An isoleucine in a helix of the target, a cupin from the Bacteroidota/Chlorobiota group, is a meeting point for framework, CDR1, CDR2 and CDR3 residues of the nanobody examined here. Nothing has been measured: the structures and the effects of mutations are all computed predictions.

Target: MEKHSIKKFITKSFNEPDEKTGLPGAILESVQLGELTIHRMTFEPGWRWTASLPEILGTETCEFEHPAWILLSGRFVVKMNDGRTQEYGPGDLGMIPPGHDAWVKGDAPVVALDIQINR

Starting nanobody: QVQLVESGGGLVQAGDSLRLSCAASGLTSSINSMGWFRQAPGREREFVASIQLGNGRTYGTDSVKGRFAISRDNAKNTMYLQMNSLKPEDTAVYYCAAFDPGIGLLNQDYWGQGTQVTVSS

Modelled complex:
Amino acid sequence: MEKHSIKKFITKSFNEPDEKTGLPGAILESVQLGELTIHRMTFEPGWRWTASLPEILGTETCEFEHPAWILLSGRFVVKMNDGRTQEYGPGDLGMIPPGHDAWVKGDAPVVALDIQINR
Amino acid sequence: QVQLVESGGGLVQAGDSLRLSCAASGLTSSINSMGWFRQAPGREREFVASIQLGNGRTYGTDSVKGRFAISRDNAKNTMYLQMNSLKPEDTAVYYCAAFDPGIGLLNQDYWGQGTQVTVSS
Repeated sequence: MEKHSIKKFITKSFNEPDEKTGLPGAILESVQLGELTIHRMTFEPGWRWTASLPEILGTETCEFEHPAWILLSGRFVVKMNDGRTQEYGPGDLGMIPPGHDAWVKGDAPVVALDIQINR
Repeated sequence: QVQLVESGGGLVQAGDSLRLSCAASGLTSSINSMGWFRQAPGREREFVASIQLGNGRTYGTDSVKGRFAISRDNAKNTMYLQMNSLKPEDTAVYYCAAFDPGIGLLNQDYWGQGTQVTVSS
């Protein structure tokens, strides 16, 4: 496996994200950080992936993978297409394969990070 | 190479209609849907409407429901947004987008350069 060393001293802030996109019940903020893309996602209570995103993306479930999912606040459930289910609370981390649904649990908004390696 | 080019923006009065066009070229077979987003000054870019390429099914946000209609001419490879009963709050740059379900909204979809719509009161 090839190992990469970082070369740049880079500072970014989610106060000035590179992109900010509003969806029904959700806000997605993206920051490019060298070889990484960091997403901060905010989901309102009642949000569920399958409530609106199939209509927008043209698929029945989330086909995107999350190599590093980090829950910062609120509670969030991921259900894999094969039925495996995991609830995330503050401080929980996950690796989530393609083929899942997800929703906010409870009455508090969810804030989470998703860390992607740029390819 | 995927390219999306919006046209049809302009200055109109409240209550007017306007039709936006998005000419698409180079769409790959992995792209399942197209849609419109808009960005008003000082606000985040927000979803407006979408159309699934395989079955023509459409979806629009509550704020535009009943006023805007998305459609597509498969022969011309062109997507449209018919905007009726325009309001000053519809003022924004309108962006055409195309979506690959494996990439989604997280790792960048295909976007046009935008067309300005201004609705005066």

Numbering is sequential along each chain, not by antibody convention. The isoleucine is the target's Ile56, flanked by Glu55 and Leu57 and followed by a loop bearing Gly58 and Thr59. Elsewhere, the binder's framework meets the target strand from Glu19 to Leu23, and its CDR3 reaches target His39 and Phe64. Every mutation below is in the binder, made on the best design so far.

Arg57 to Met, in CDR2, leaves the binder about equally good in prediction. Neither side chain holds a steady contact with the target here, which may explain the indifference. Arg57 stays.

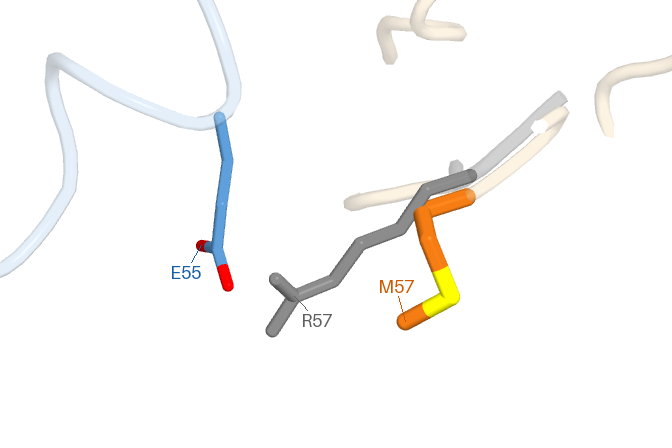
Arg57 to Met near target Glu55, with the old side chain gray, the new one orange and target residues blue. In every panel, a dashed line is a polar contact in that particular model; the text goes by what most predictions agree on, which may be fewer bonds.

In the Ser50 to Leu mutant, predicted recognition is far poorer than in the best design so far. Ser50, in CDR2, hydrogen-bonds to the backbone of target Glu55; with leucine, no reliable arrangement of the complex emerges. Leucine has no hydroxyl to offer and may also crowd the helix.

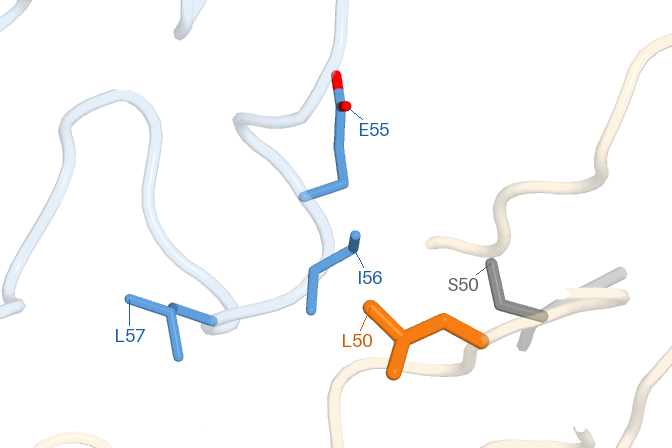
Ser50 to Leu beside target Glu55, Ile56 and Leu57.

Asn32 to Leu with Gly104 to Ile is computed to rank above the best design so far. In CDR1, Leu32 gives up the asparagine's hydrogen bond to the backbone of target Gly58 but still rests against that residue. In CDR3, where glycine had no lasting contact, Ile104 meets target His39 and Phe64, while binder Leu106 gains target Thr21 and Leu28. Added nonpolar burial is a plausible cause, though neither mutation can be credited alone. Both are carried forward.

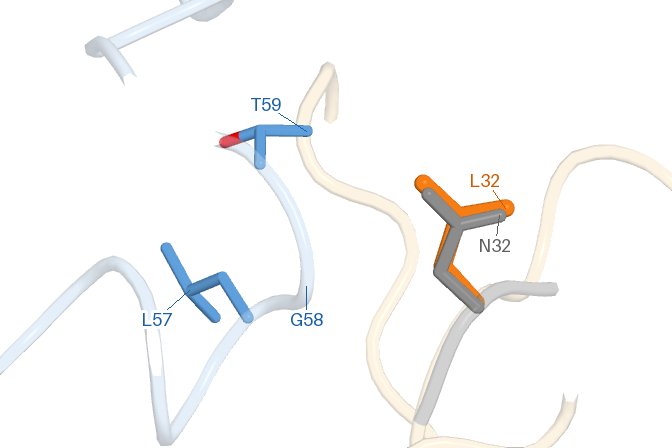
Asn32 to Leu beside target Leu57, Gly58 and Thr59.

With Ser33 to Phe and Phe99 to Ile, expected affinity is far lower. Ser33, in CDR1, hydrogen-bonds to the backbone of target Ile56 and Leu57, and Phe99, in CDR3, leans on that leucine. The mutant finds no dependable placement. Either the missing hydroxyl or the missing ring could be responsible.

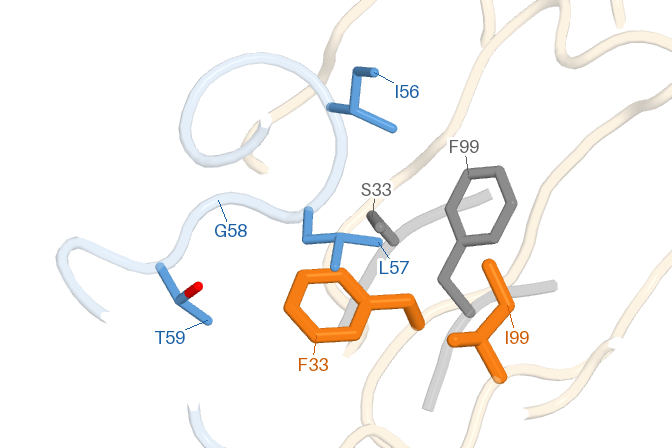
Ser33 to Phe and Phe99 to Ile around target Ile56, Leu57, Gly58 and Thr59.

Ile104 to Pro with Leu106 to Phe yields a binder of about the same predicted strength. Pro104 keeps target Phe64 but loses His39, and Phe106 covers target Thr21 and Leu28 as leucine did. Most of the nonpolar contact survives, but with no advantage the pair is set aside.

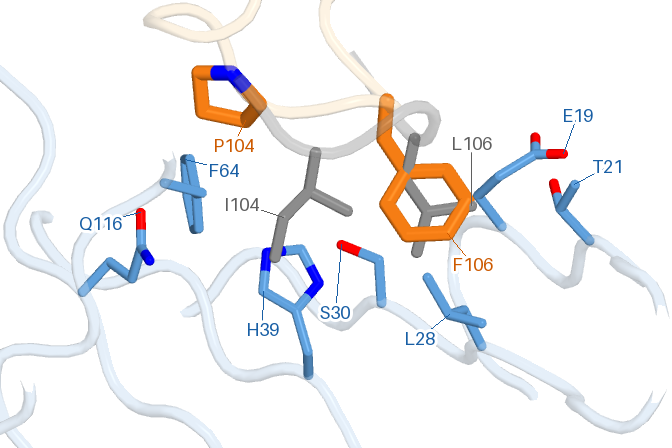
Ile104 to Pro and Leu106 to Phe among target Thr21, Leu28, His39 and Phe64.

In the Gln52 to Ala mutant, modelled recognition is much poorer. This CDR2 glutamine lies against target Gly58, whereas alanine makes no steady contact. A methyl group is probably too short to fill this part of the interface.

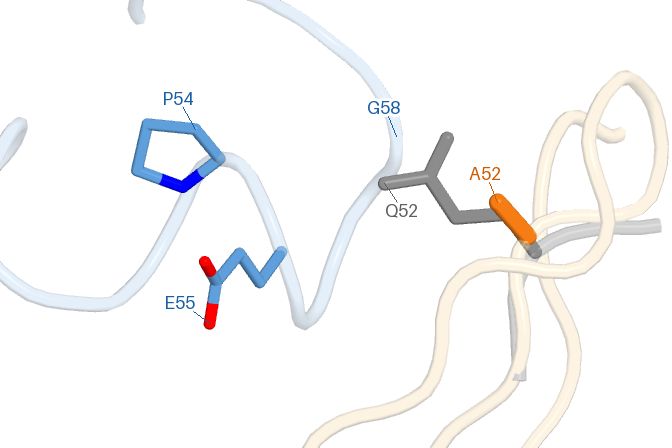
Gln52 to Ala near target Pro54, Glu55 and Gly58.

The prediction places Ser33 to Gln with Ile103 to Phe below the best design so far. Gln33 hydrogen-bonds to the backbone of target Glu55 and Ile56 instead of Ile56 and Leu57, and binder Gln52 loses its contact with target Gly58. In CDR3, Phe103 only grazes target Phe64, as isoleucine did, along with Arg119. The longer side chain at 33 may disturb a close fit, although the two mutations are not separated.

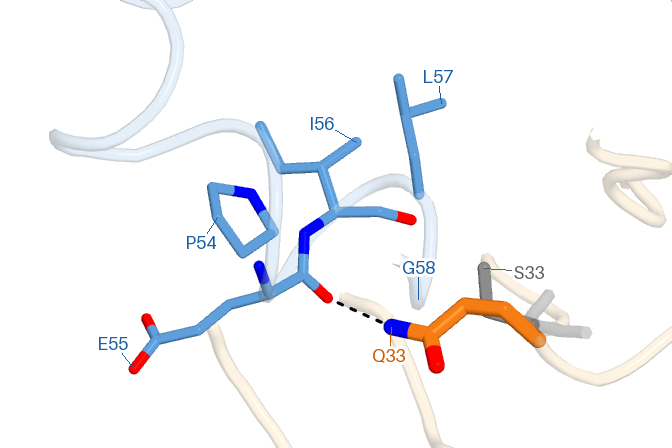
Ser33 to Gln along the target stretch from Pro54 to Gly58.

For Gln52 to Ile, expected affinity is about the same. Isoleucine trades target Gly58 for Glu55, and binder Phe47 picks up target Pro24. Set beside the alanine mutant, this suggests that position 52 needs enough bulk to reach the target, more than it needs an amide. Gln52 is retained.

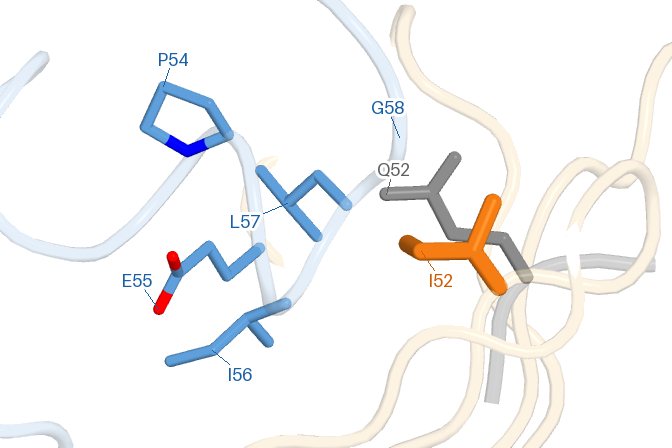
Gln52 to Ile beside target Glu55 and Gly58.

Pro101 to Ser with Leu106 to Gly leaves predicted binding roughly unchanged. Proline's contact with target Thr59 and leucine's with Thr21 and Leu28 give way to glancing approaches. Meanwhile binder Ile103 settles against target Phe64 and Ile104 reaches target Leu23, so CDR3 may compensate by rearranging. Neither mutation is kept.

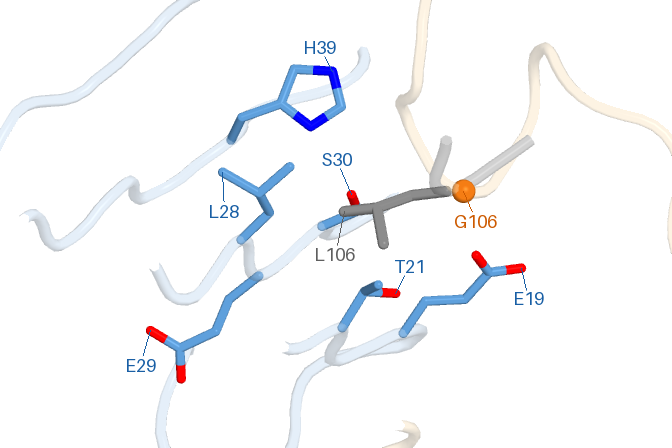
Leu106 to Gly near target Glu19, Thr21, Leu28 and Ser30.

In the Ile104 to Phe mutant, computed recognition improves on the best design so far. The ring keeps target His39 and Phe64 and extends to Leu28, apparently covering this largely nonpolar patch more fully. In the framework, binder Glu44 gains a salt bridge to target Lys20 and binder Arg45 a contact with target Thr21. Phe104 is carried forward.

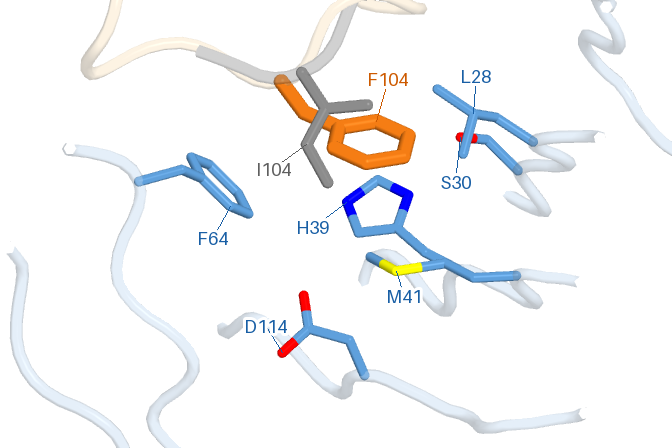
Ile104 to Phe among target Leu28, His39, Met41 and Phe64.

Gln108 to Tyr, in CDR3, is predicted to fall far below the best design so far. Glutamine hydrogen-bonds to target Glu19; tyrosine instead turns up against target Ile56 and Leu57, bonding to the Ile56 backbone. Binder Phe99 loses its contact with that isoleucine, and the Glu44 salt bridge disappears. Such a change of partners suggests that the whole nanobody has shifted to a less favorable position.

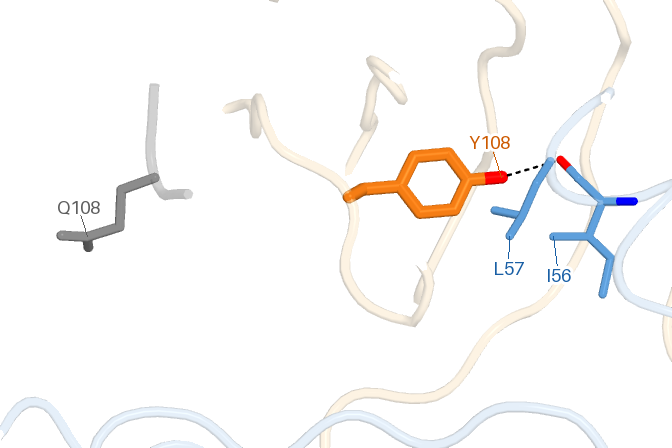
Gln108 to Tyr with target Ile56 and Leu57, the old binder laid onto the new pose.

With Phe99 to Gly, expected affinity drops sharply. The ring had covered target Ile56 and Leu57, and without it no convincing complex is modelled. This mutation stands alone, so it points to Phe99 as a hydrophobic anchor on the helix.

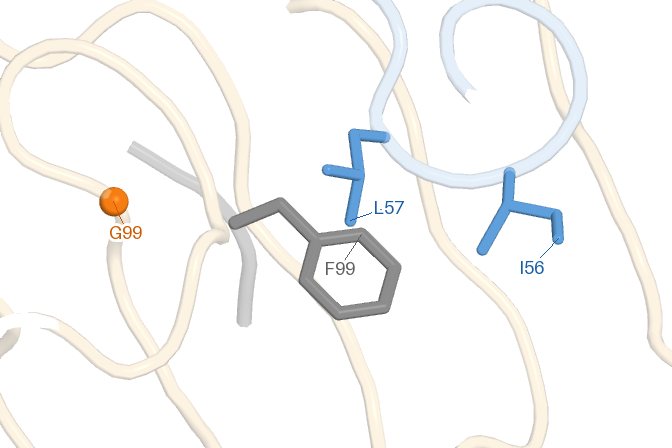
Phe99 to Gly beside target Ile56 and Leu57.

Gly102 to Lys, in CDR3, gives a stronger binder in prediction. Like glycine, lysine merely brushes target Glu63 and Phe64, now with Pro98 too, and binder Arg45 gains a hydrogen bond to target Thr21. A positive charge near Glu63 might help, but no salt bridge appears, and the contacts do not clearly explain the gain. Lys102 is carried forward.

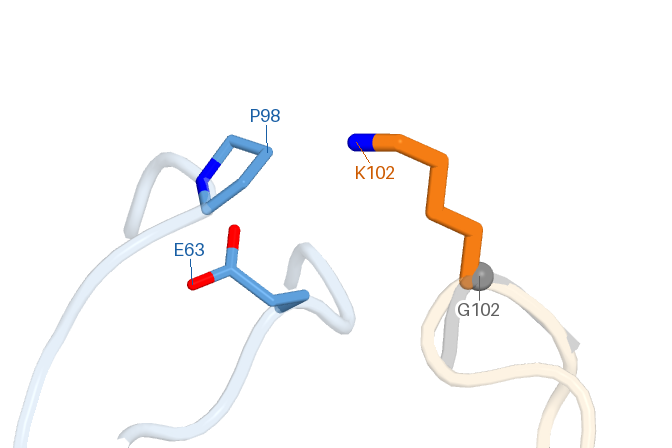
Gly102 to Lys near target Glu63 and Pro98.

In the mutant combining Ser50 to Leu with Leu106 to Asn, predicted recognition is far poorer. Leu50 still touches target Ile56 but lacks the hydrogen bond to Glu55, and binder Ser33 loses its bond to target Leu57. Asn106 exchanges leucine's broad contact with the target strands for hydrogen bonds to Thr21, Ser30 and the Leu28 backbone. Leu50 was already very costly alone and could account for the result, leaving the effect of Asn106 unknown.

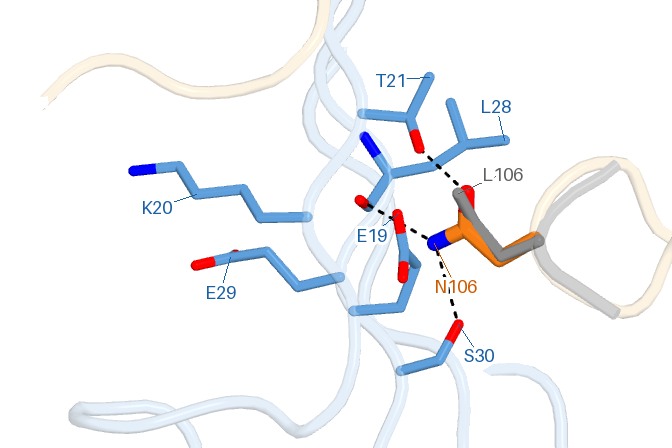
Leu106 to Asn among target Glu19, Thr21, Leu28 and Ser30.

Modelling puts Leu32 to Phe with Tyr59 to Ser below the best design so far. Phe32 adds target Thr59 to its Gly58 contact, while in CDR2 Ser59 keeps target Glu55 but loses the tyrosine's contact with Ile56. Uncovering Ile56 is a plausible cost, though the mutations are tested only together.

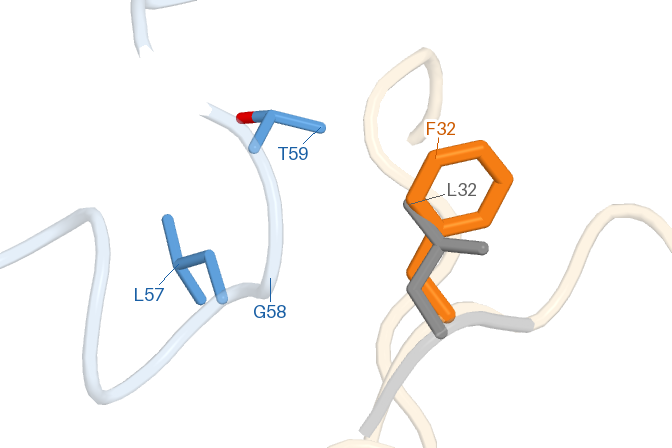
Leu32 to Phe beside target Leu57, Gly58 and Thr59.

For Ser50 to Asp, expected affinity is far lower. Serine bonds to the backbone of target Glu55 and touches Ile56; with aspartate, the binder has no well-defined position. A carboxylate cannot normally donate a hydrogen bond and would sit near the acidic Glu55. Together with the leucine mutants, this suggests a need for a small, neutral donor.

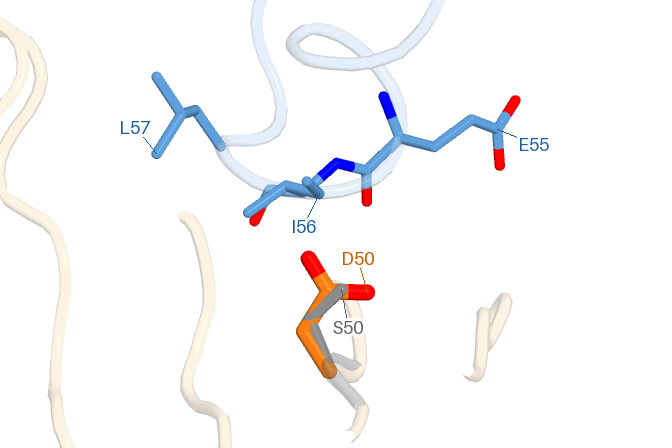
Ser50 to Asp beside target Glu55, Ile56 and Leu57, the variant laid onto the earlier design's pose.

The best design overall carries Asn32 to Leu, Gly102 to Lys and Gly104 to Phe. Its interface is modelled with confidence, and it is predicted to bind far better than the starting nanobody.

Final nanobody: QVQLVESGGGLVQAGDSLRLSCAASGLTSSILSMGWFRQAPGREREFVASIQLGNGRTYGTDSVKGRFAISRDNAKNTMYLQMNSLKPEDTAVYYCAAFDPKIFLLNQDYWGQGTQVTVSS

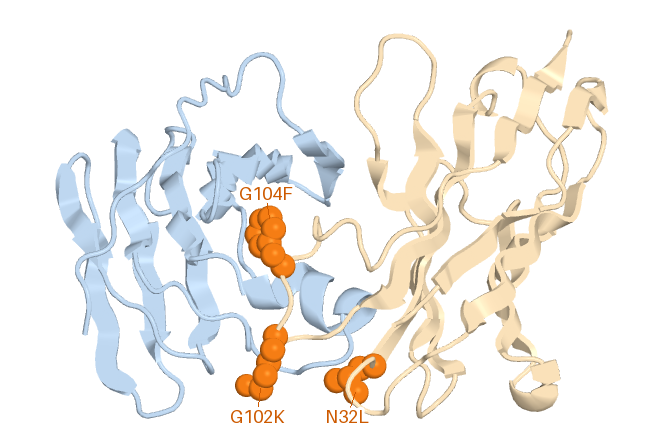
The final complex, with the target pale blue, the binder pale orange and side chains that differ from the start as orange spheres.

The predictions favor a binder that meets the target's Glu55 to Leu57 stretch in two ways: small hydroxyls at binder positions 50 and, less certainly, 33 bond to its backbone, while Phe99 and probably Tyr59 cover its nonpolar side chains. Position 52 needs some bulk, either glutamine or isoleucine. Toward the strands, they favor an aromatic ring at 104 against target Leu28, His39, Met41 and Phe64, and glutamine at 108 facing target Glu19, alongside salt bridges from the unmutated Glu44 and Arg45. Lysine at 102 is preferred to glycine for uncertain reasons, and positions 57, 101 and 106 appear more tolerant where tested. The changes to avoid are bulk or negative charge at 50, probably a large residue at 33, truncation at 52 or 99, and tyrosine at 108.